The target was a DUF5625 family protein from the Pseudomonas syringae group, or possibly one domain of it. Its site was a patch of strands and adjoining loops, and the binder was a nanobody. Nothing was measured at the bench, so every structure and outcome described here is a computed prediction.

Target sequence: MINLTIEDDDSYAVQLDYPYVEGDSSGRKKIWVAAGGDVQKASGHWEATGAPFDIETIVLDAQSGVEIHHSSVAHPKLTSWGSGALRAEVSRLRLKEGNYKVLVRRIGSAGDLVGVKVNVSVVKAYHGK

Starting nanobody, numbered sequentially along the chain: QVQLVESGGGLVQAGGSLRLSCAASRSVSNIEIMGWYRQAPGKQRELVADIDSDGKTFYADSVKGRFTIARDNAKNTAYLQMNSLKPEDTAVYYCNAVIYTRSFGLLWGQGTQVTVSS

Co-folded model of the target and the binder:
């Protein structure tokens, strides 16, 4: 559970972060593969299979307890990377200034991500891509 | 199907204590958060306190040091110990829970009146 304070009305992304040691290209590659990052198919097209699990997200207004957002995504795909983390956006929503609770649940197996640290973060959507 | 059953409200003098209880009507394996919100006449509902499955607590500033939330996971029950009660604490107190079965679910109790007389 994340206690989230929003200071600016904007669009926000809820994302998974898979941290890695900068400079450890082998470790980064293992996480990339385990999260189902892009692989080239025989056709020449790149395809990402995504993580071996689904993600469900609920967002509550912290003051009133009202549900303001509820979503799920199957096999979340990597959407950004760099600065010591691979990242997968799992939900996007507009938020007004205020306080929120964000809960995220993994549905299914961690697969090859067993033992990989996974964090949840919330960033401004047009700034955080 | 699952309901939250609340108890422990009532009338009390300023400086007194009350203990609220909130129990799930049957066993639920995945209660993520339990807590209380309150609503005084003419005011918006506000968070009082909650506690997650790991025992991490949150308190509104107005109740810190006076109220204590606790959770018995075996009984699917939360308790709110309210000490040093003030007339400003007068409200309907609603138990709330976030559960996860096959998806997230949000449960509310029926509310219990707490009245603090001066």
């Amino acid at each position: 559970m994340i206690n989230l304070t929003i200071e600016d009305d904007d669009s926000y992304a809820v994302q998974l972060d898979y941290p890695y040691v900068e400079g450890d290209s082998s470790g980064r590659k293992k996480i990339w593969v385990a999260a189902g990052g892009d692989v080239q198919k025989a056709s020449g097209h790149w395809e990402a299979t995504g993580a071996p699990f689904d993600i469900e997200t609920i967002v509550l207004d912290a003051q009133s307890g009202v549900e303001i957002h509820h979503s799920s995504v199957a096999h979340p795909k990597l959407t950004s990377w760099g600065s010591g983390a691979l990242r997968a956006e799992v939900s996007r929503l507009r938020l007004k200034e205020g306080n929120y609770k964000v809960l995220v649940r993994r549905i299914g197996s961690a697969g090859d991500l067993v033992g990989v640290k996974v964090n949840v973060s919330v960033v401004k959507a047009y700034h955080g891509k | 199907q699952v309901q939250l059953v609340e108890s422990g409200g009532g009338l009390v003098q300023a400086g007194g204590s009350l203990r609220l209880s909130c129990a799930a009507s049957r066993s639920v394996s995945n209660i993520e958060i339990m807590g209380w919100y309150r609503q005084a006449p003419g005011k918006q509902r506000e968070l009082v306190a909650d506690i997650d499955s790991d025992g991490k607590t949150f308190y509104a500033d107005s109740v810190k040091g006076r109220f204590t939330i606790a959770r018995d996971n075996a009984k699917n029950t939360a308790y709110l110990q309210m000490n040093s009660l003030k007339p400003e604490d007068t409200a309907v107190y609603y138990c709330n829970a976030v559960i996860y079965t096959r998806s997230f679910g949000l449960l509310w109790g029926q509310g219990t009146q707490v009245t603090v007389s001066s």

The target's strands presented hydrophobic Ile58 and Leu103 among charged Glu56, Lys101 and Arg105. The binder's CDR1 and CDR3 loops lay against this surface, CDR2 reached Lys101, and the framework held the target's Gln63–Gly65 loop. Each design was made from, and compared with, the baseline, meaning the best design up to that point.

Swapped into the baseline, Glu32→Asp was predicted to impair binding. In CDR1, Glu32 had rested on the target's Leu103 and formed a salt bridge with its Arg105. Aspartate kept the first contact but lost the bridge, probably because it is one carbon shorter. The right charge apparently could not make up for lost reach.

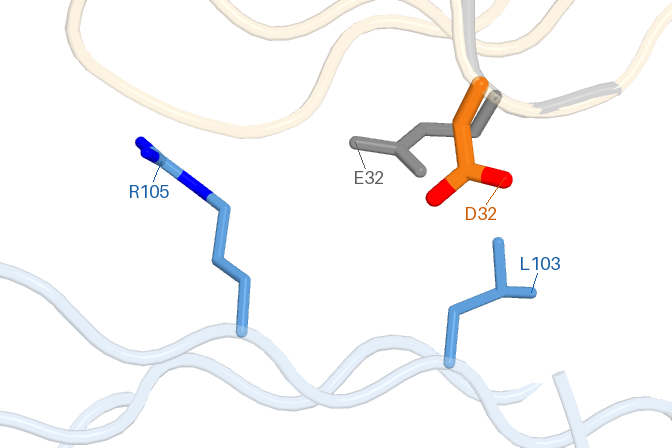
Glu32→Asp beside the target's Leu103 and Arg105, with the old side chain gray, the new one orange and target residues blue. The close-ups each come from a single predicted structure, whose polar contacts are dashed; the text follows the consensus of the predictions, so the two can differ.

Once Phe104→Leu/Leu106→Val was introduced, the modelled interaction weakened sharply. In CDR3, Phe104 had nestled among the target's Glu56, Thr57, Ile58, Leu103, Val104 and Arg105, while Leu106 had grazed Leu60, Gly65 and Glu67. The variant could not be placed reliably on the target, so its contacts were unknown. Shrinking both side chains may have removed too much hydrophobic surface.

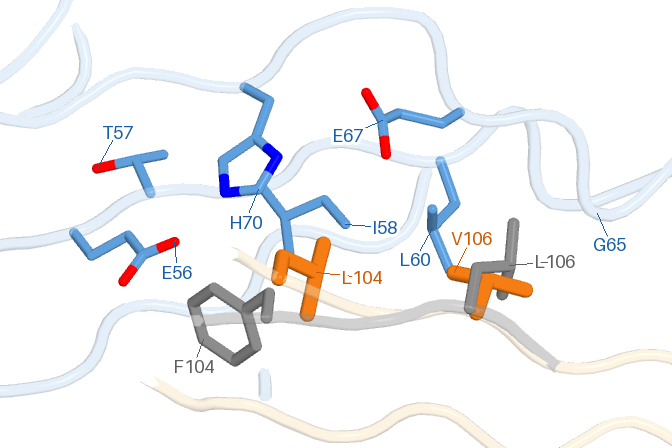
Phe104→Leu/Leu106→Val laid onto the earlier pose, with the target's Glu56, Ile58, Leu60 and Glu67.

Bearing Tyr100→Arg/Ser103→Gly, the binder was expected to bind less strongly. The CDR3 tyrosine had hydrogen-bonded to the target's Glu56 and leaned on Arg105 and Ile107, whereas Ser103 only brushed Glu56. Again the binding geometry was uncertain. An arginine near the target's Arg105 and a loop loosened by glycine were both plausible causes.

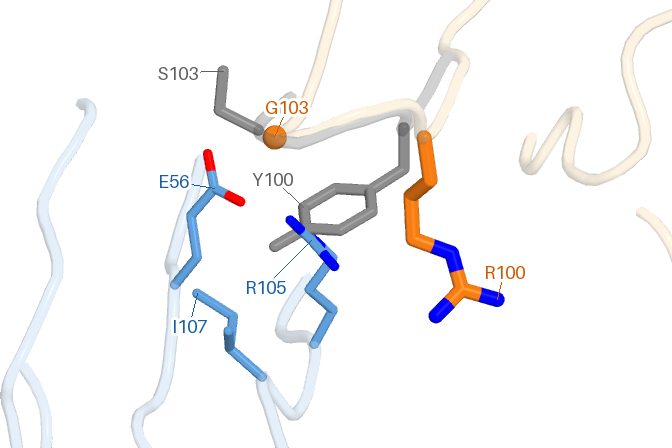
Tyr100→Arg/Ser103→Gly near the target's Glu56, Arg105 and Ile107.

Phe58→Asp yielded a binder predicted to grip more firmly than the baseline. The CDR2 phenylalanine had made no lasting contact, but aspartate formed a salt bridge with the target's Lys101, already paired with the binder's Asp50. The binder's Asn30 also gained a hydrogen bond to the target's Arg105. Turning an idle ring into a charge partner was the likely benefit, and this became the baseline.

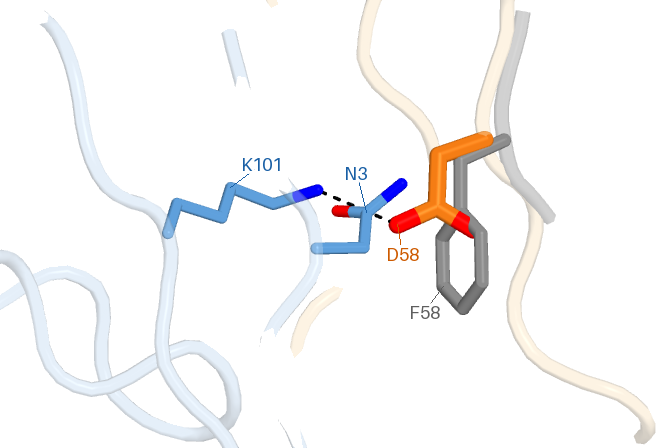
Phe58→Asp with the target's Asn3 and Lys101.

After Ile33→Leu/Ser53→Arg, the binder showed a predicted gain in affinity. In CDR1, Ile33 had sat against the target's Met1 and Leu103, which leucine only skimmed. In CDR2, Ser53 had been unengaged, and arginine brought a like charge near the target's Arg105. Although the binder's Asp50 settled against the target's Lys101, the contacts did not readily explain the gain. Both replacements were carried forward.

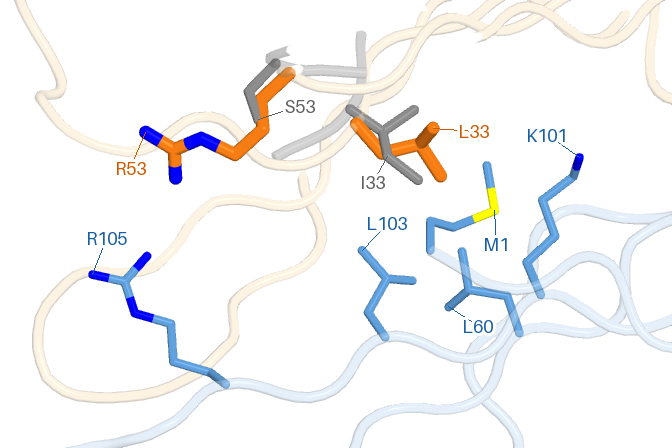
Ile33→Leu/Ser53→Arg with the target's Met1, Lys101, Leu103 and Arg105.

Given Leu33→Glu/Leu106→Val, the binder was expected to bind far worse. Glu33 replaced light contacts with a salt bridge to the target's Lys101, but the binder's Asp58 lost its own bridge to that lysine. Val106 merely grazed the target's Glu67, where leucine had rested. The acids may have competed for one partner, though the shorter side chain at 106 could equally have been responsible.

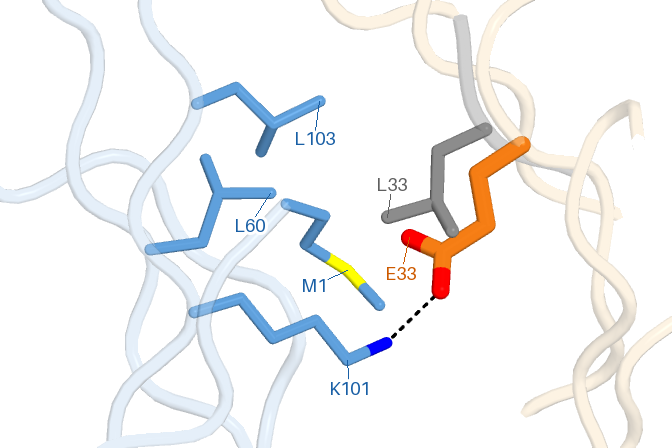
Leu33→Glu with the target's Met1, Leu60, Lys101 and Leu103.

Swapped into the baseline, Phe104→Ala/Leu106→Gly severely impaired predicted binding. Alanine kept none of the phenylalanine's steady contacts, including its backbone hydrogen bond to the target's Glu56, and glycine scarcely reached Glu67. The binder's Tyr100 also lost its bond to Glu56. Stripping both side chains probably left CDR3 with little to seat it.

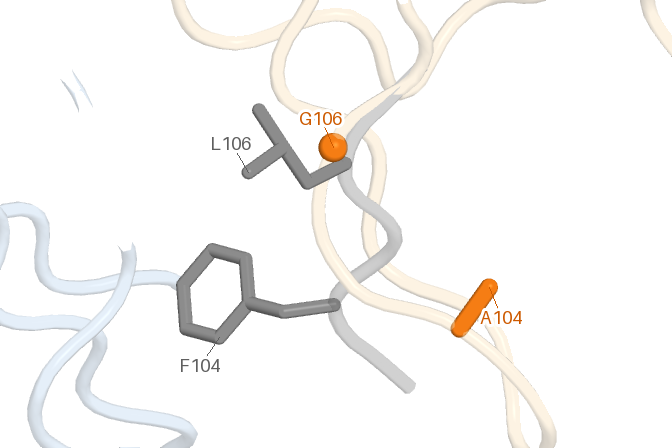
Phe104→Ala/Leu106→Gly, with the old binder laid onto the new pose and no target residue near enough to draw.

Once Asp52→Leu/Tyr100→Arg was introduced, the computed interaction weakened. Leu52 in CDR2 touched the target's Met1, as aspartate had. Arg100 gave up the tyrosine's contacts with the target's Glu56 and Ile107 and lay against Arg105, positive beside positive. The binder's Asn30 and Glu32 lost their polar links to Arg105, so repulsion there was a reasonable suspect, though it was not isolated.

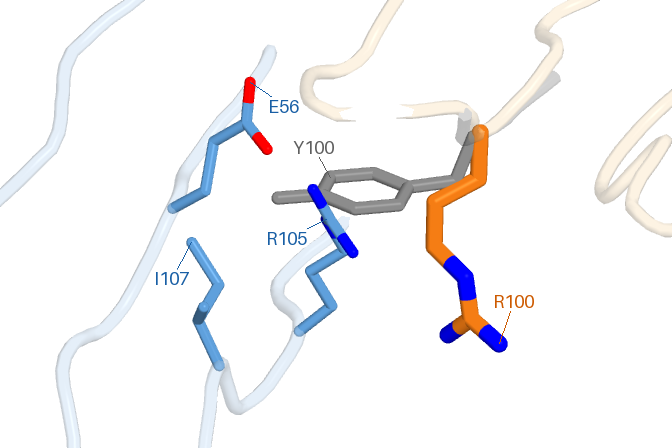
Tyr100→Arg with the target's Glu56, Arg105 and Ile107.

Bearing Lys56→Phe/Tyr100→Glu, the binder was predicted to bind less strongly. Its CDR2 Lys56 had brushed the target's Met1 and Asn3, and phenylalanine found no steady partner. Glu100 formed a salt bridge with the target's Arg105, but the binder's Glu32 and Asn30 lost their links to it. The new bridge seemed to displace existing interactions rather than add to them.

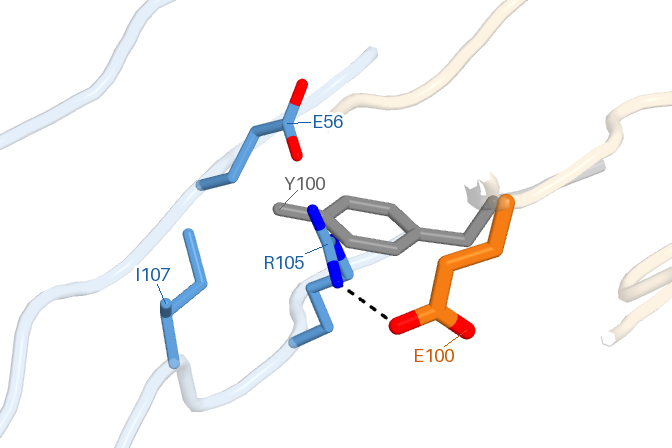
Tyr100→Glu with the target's Glu56, Arg105 and Ile107.

Asp50→Asn/Phe104→Leu yielded a binder expected to grip less firmly. Asn50 reduced a salt bridge with the target's Lys101 to a neutral hydrogen bond. Leu104 kept the backbone bond to the target's Glu56 and still touched Ile58 and Arg105, but no longer reached Thr57, Leu103 or Val104. Either the missing charge or the poorer filling could have accounted for the loss.

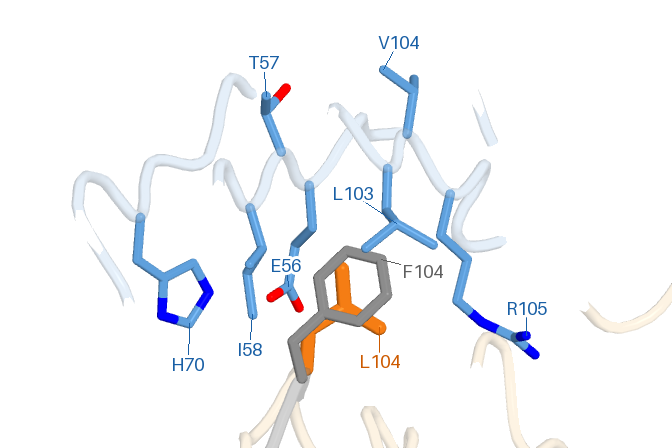
Phe104→Leu with the target's Glu56, Thr57, Ile58, Leu103, Val104 and Arg105.

After Leu106→Pro, the model showed a large loss in affinity. Proline still lay against the target's Glu67, but the binder's Tyr100 shifted toward the target's Ile58, losing Ile107 and its hydrogen bond to Glu56. Proline restricts the backbone and has no amide hydrogen to donate, so it probably reshaped CDR3. Keeping a local contact did not guarantee keeping the neighbors in place.

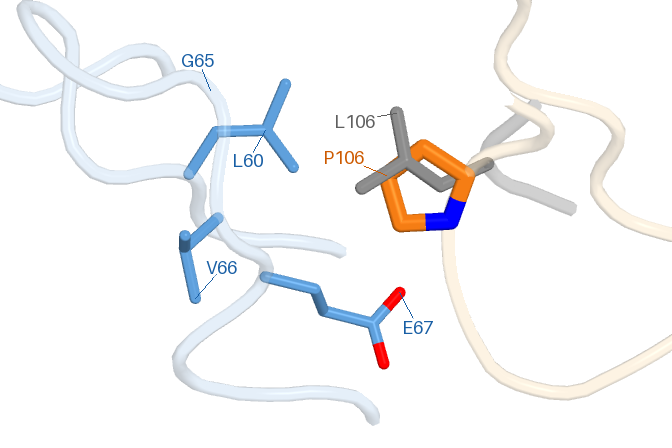
Leu106→Pro with the target's Leu60, Gly65, Val66 and Glu67.

Given Ser103→Asp, the binder was predicted to bind much worse. Serine had been only lightly in touch with the target's Glu56. Aspartate gained contact with the target's His70 but placed a negative charge beside that glutamate. Repulsion was the natural inference, especially as the backbone of the binder's neighboring Phe104 bonded to the same residue.

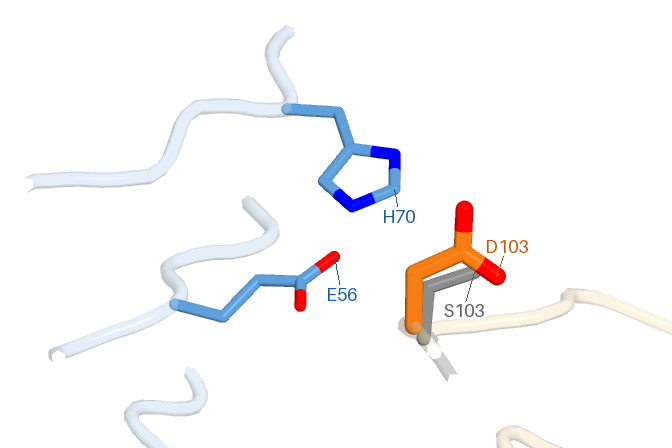
Ser103→Asp with the target's Glu56 and His70.

Swapped into the baseline, Phe104→Tyr greatly impaired modelled binding. Tyrosine retained most of the ring's contacts and added a hydrogen bond to the backbone of the target's Arg105. However, it lost the target's Val104, and the binder's Tyr100 parted from Glu56. The hydroxyl may have been costly to accommodate in a snug, partly hydrophobic space, although the contacts alone did not explain so large a drop.

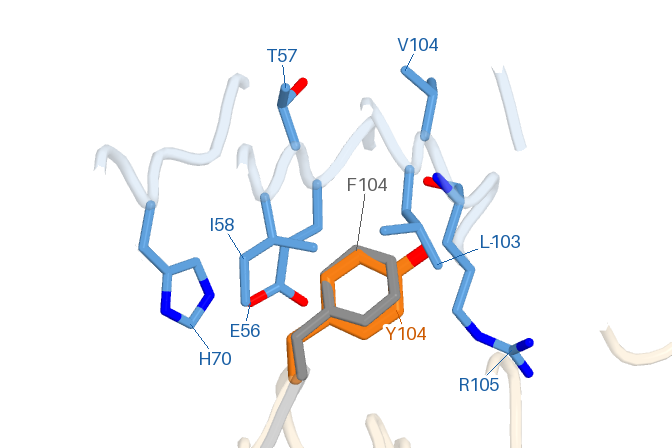
Phe104→Tyr with the target's Glu56, Ile58, Leu103, Val104 and Arg105.

Once Arg53→Asp/Tyr100→Glu was introduced, the predicted interaction weakened greatly. Asp53 removed a like charge near the target's Arg105 but made no steady contact. Glu100 again bridged to Arg105, and again the binder's Glu32 and Asn30 let go of it. Offering this arginine more acids did not help, perhaps because they crowded one another near the target's own Glu56.

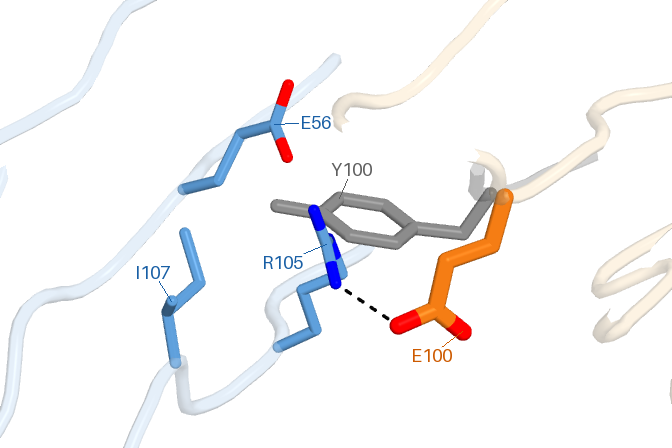
Tyr100→Glu with the target's Glu56, Arg105 and Ile107.

Bearing Glu32→Tyr/Ser103→Arg, the binder was expected to bind with about unchanged strength. Tyr32 traded the salt bridge with the target's Arg105 for a hydrogen bond and lay across both Leu103 and Arg105. Arg103, where serine had grazed the target's Glu56, hydrogen-bonded to His70. The pair was not kept, but it suggested that other contacts could stand in for the bridge.

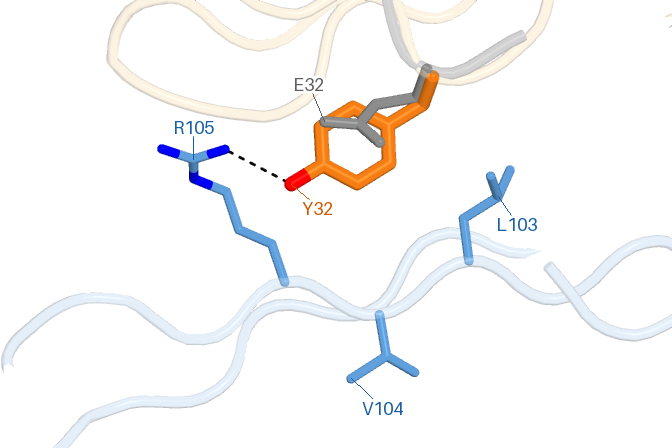
Glu32→Tyr with the target's Leu103, Val104 and Arg105.

Glu32→Trp/Tyr100→Val yielded a binder predicted to grip more firmly. Tryptophan gave up the salt bridge and spread over the target's Leu103, Val104 and Arg105. Valine kept contact with Arg105 while relinquishing the tyrosine's hold on Glu56 and Ile107. The binder's Arg102 gained a backbone hydrogen bond to Arg105, but that bond had also appeared in weaker designs. A broad ring with a compact, neutral neighbor may have fitted this surface better, though neither replacement was tested alone. Both were kept.

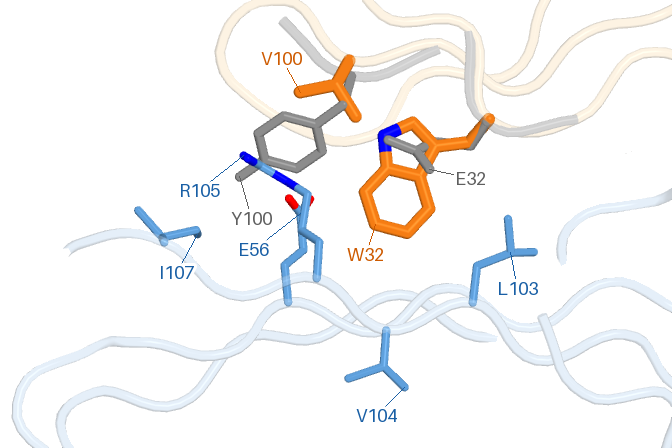
Glu32→Trp/Tyr100→Val with the target's Glu56, Leu103, Val104, Arg105 and Ile107.

That design was the best overall, carrying Glu32→Trp/Ile33→Leu/Ser53→Arg/Phe58→Asp/Tyr100→Val. It was predicted to bind far better than the starting nanobody, and its interface was modelled with confidence.

Final sequence: QVQLVESGGGLVQAGGSLRLSCAASRSVSNIWLMGWYRQAPGKQRELVADIDRDGKTDYADSVKGRFTIARDNAKNTAYLQMNSLKPEDTAVYYCNAVIVTRSFGLLWGQGTQVTVSS

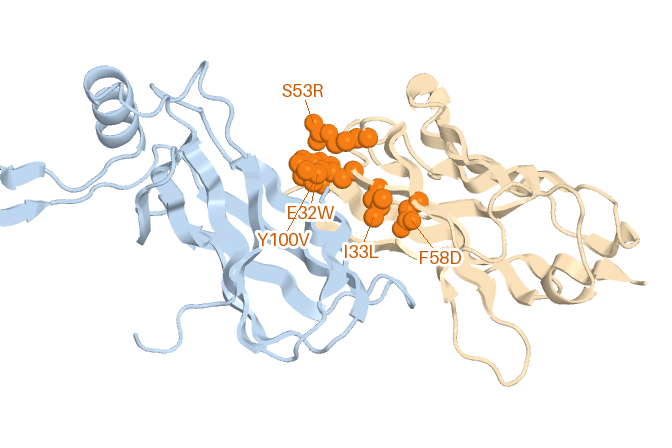
The whole final complex, with the target pale blue, the binder pale orange and side chains that differ from the start as orange spheres.

The predictions favored a binder that covered the target's Ile58, Leu103 and Arg105 with large nonpolar side chains. That meant phenylalanine at binder position 104, where even an added hydroxyl was costly, and tryptophan at 32 paired with valine at 100. They favored aspartates at binder positions 50 and 58 for the target's Lys101, and leucine at 106 beside its Glu67. Leu33 and Arg53 were favored together, for unclear reasons. The binder's framework residues Tyr37, Arg45, Leu47 and Trp108 held the target's Gln63–Gly65 loop at both start and finish, but were never varied.

The predictions disfavored an acid at binder position 103 beside the target's Glu56, proline at 106, and a shortened acid at 32. Designs with a charge at 100, an acid at 33, or smaller side chains at 104 or 106 also fared worse, though always alongside other replacements. A new salt bridge was favored when it joined the existing ones, and not when it took over a partner that was already engaged.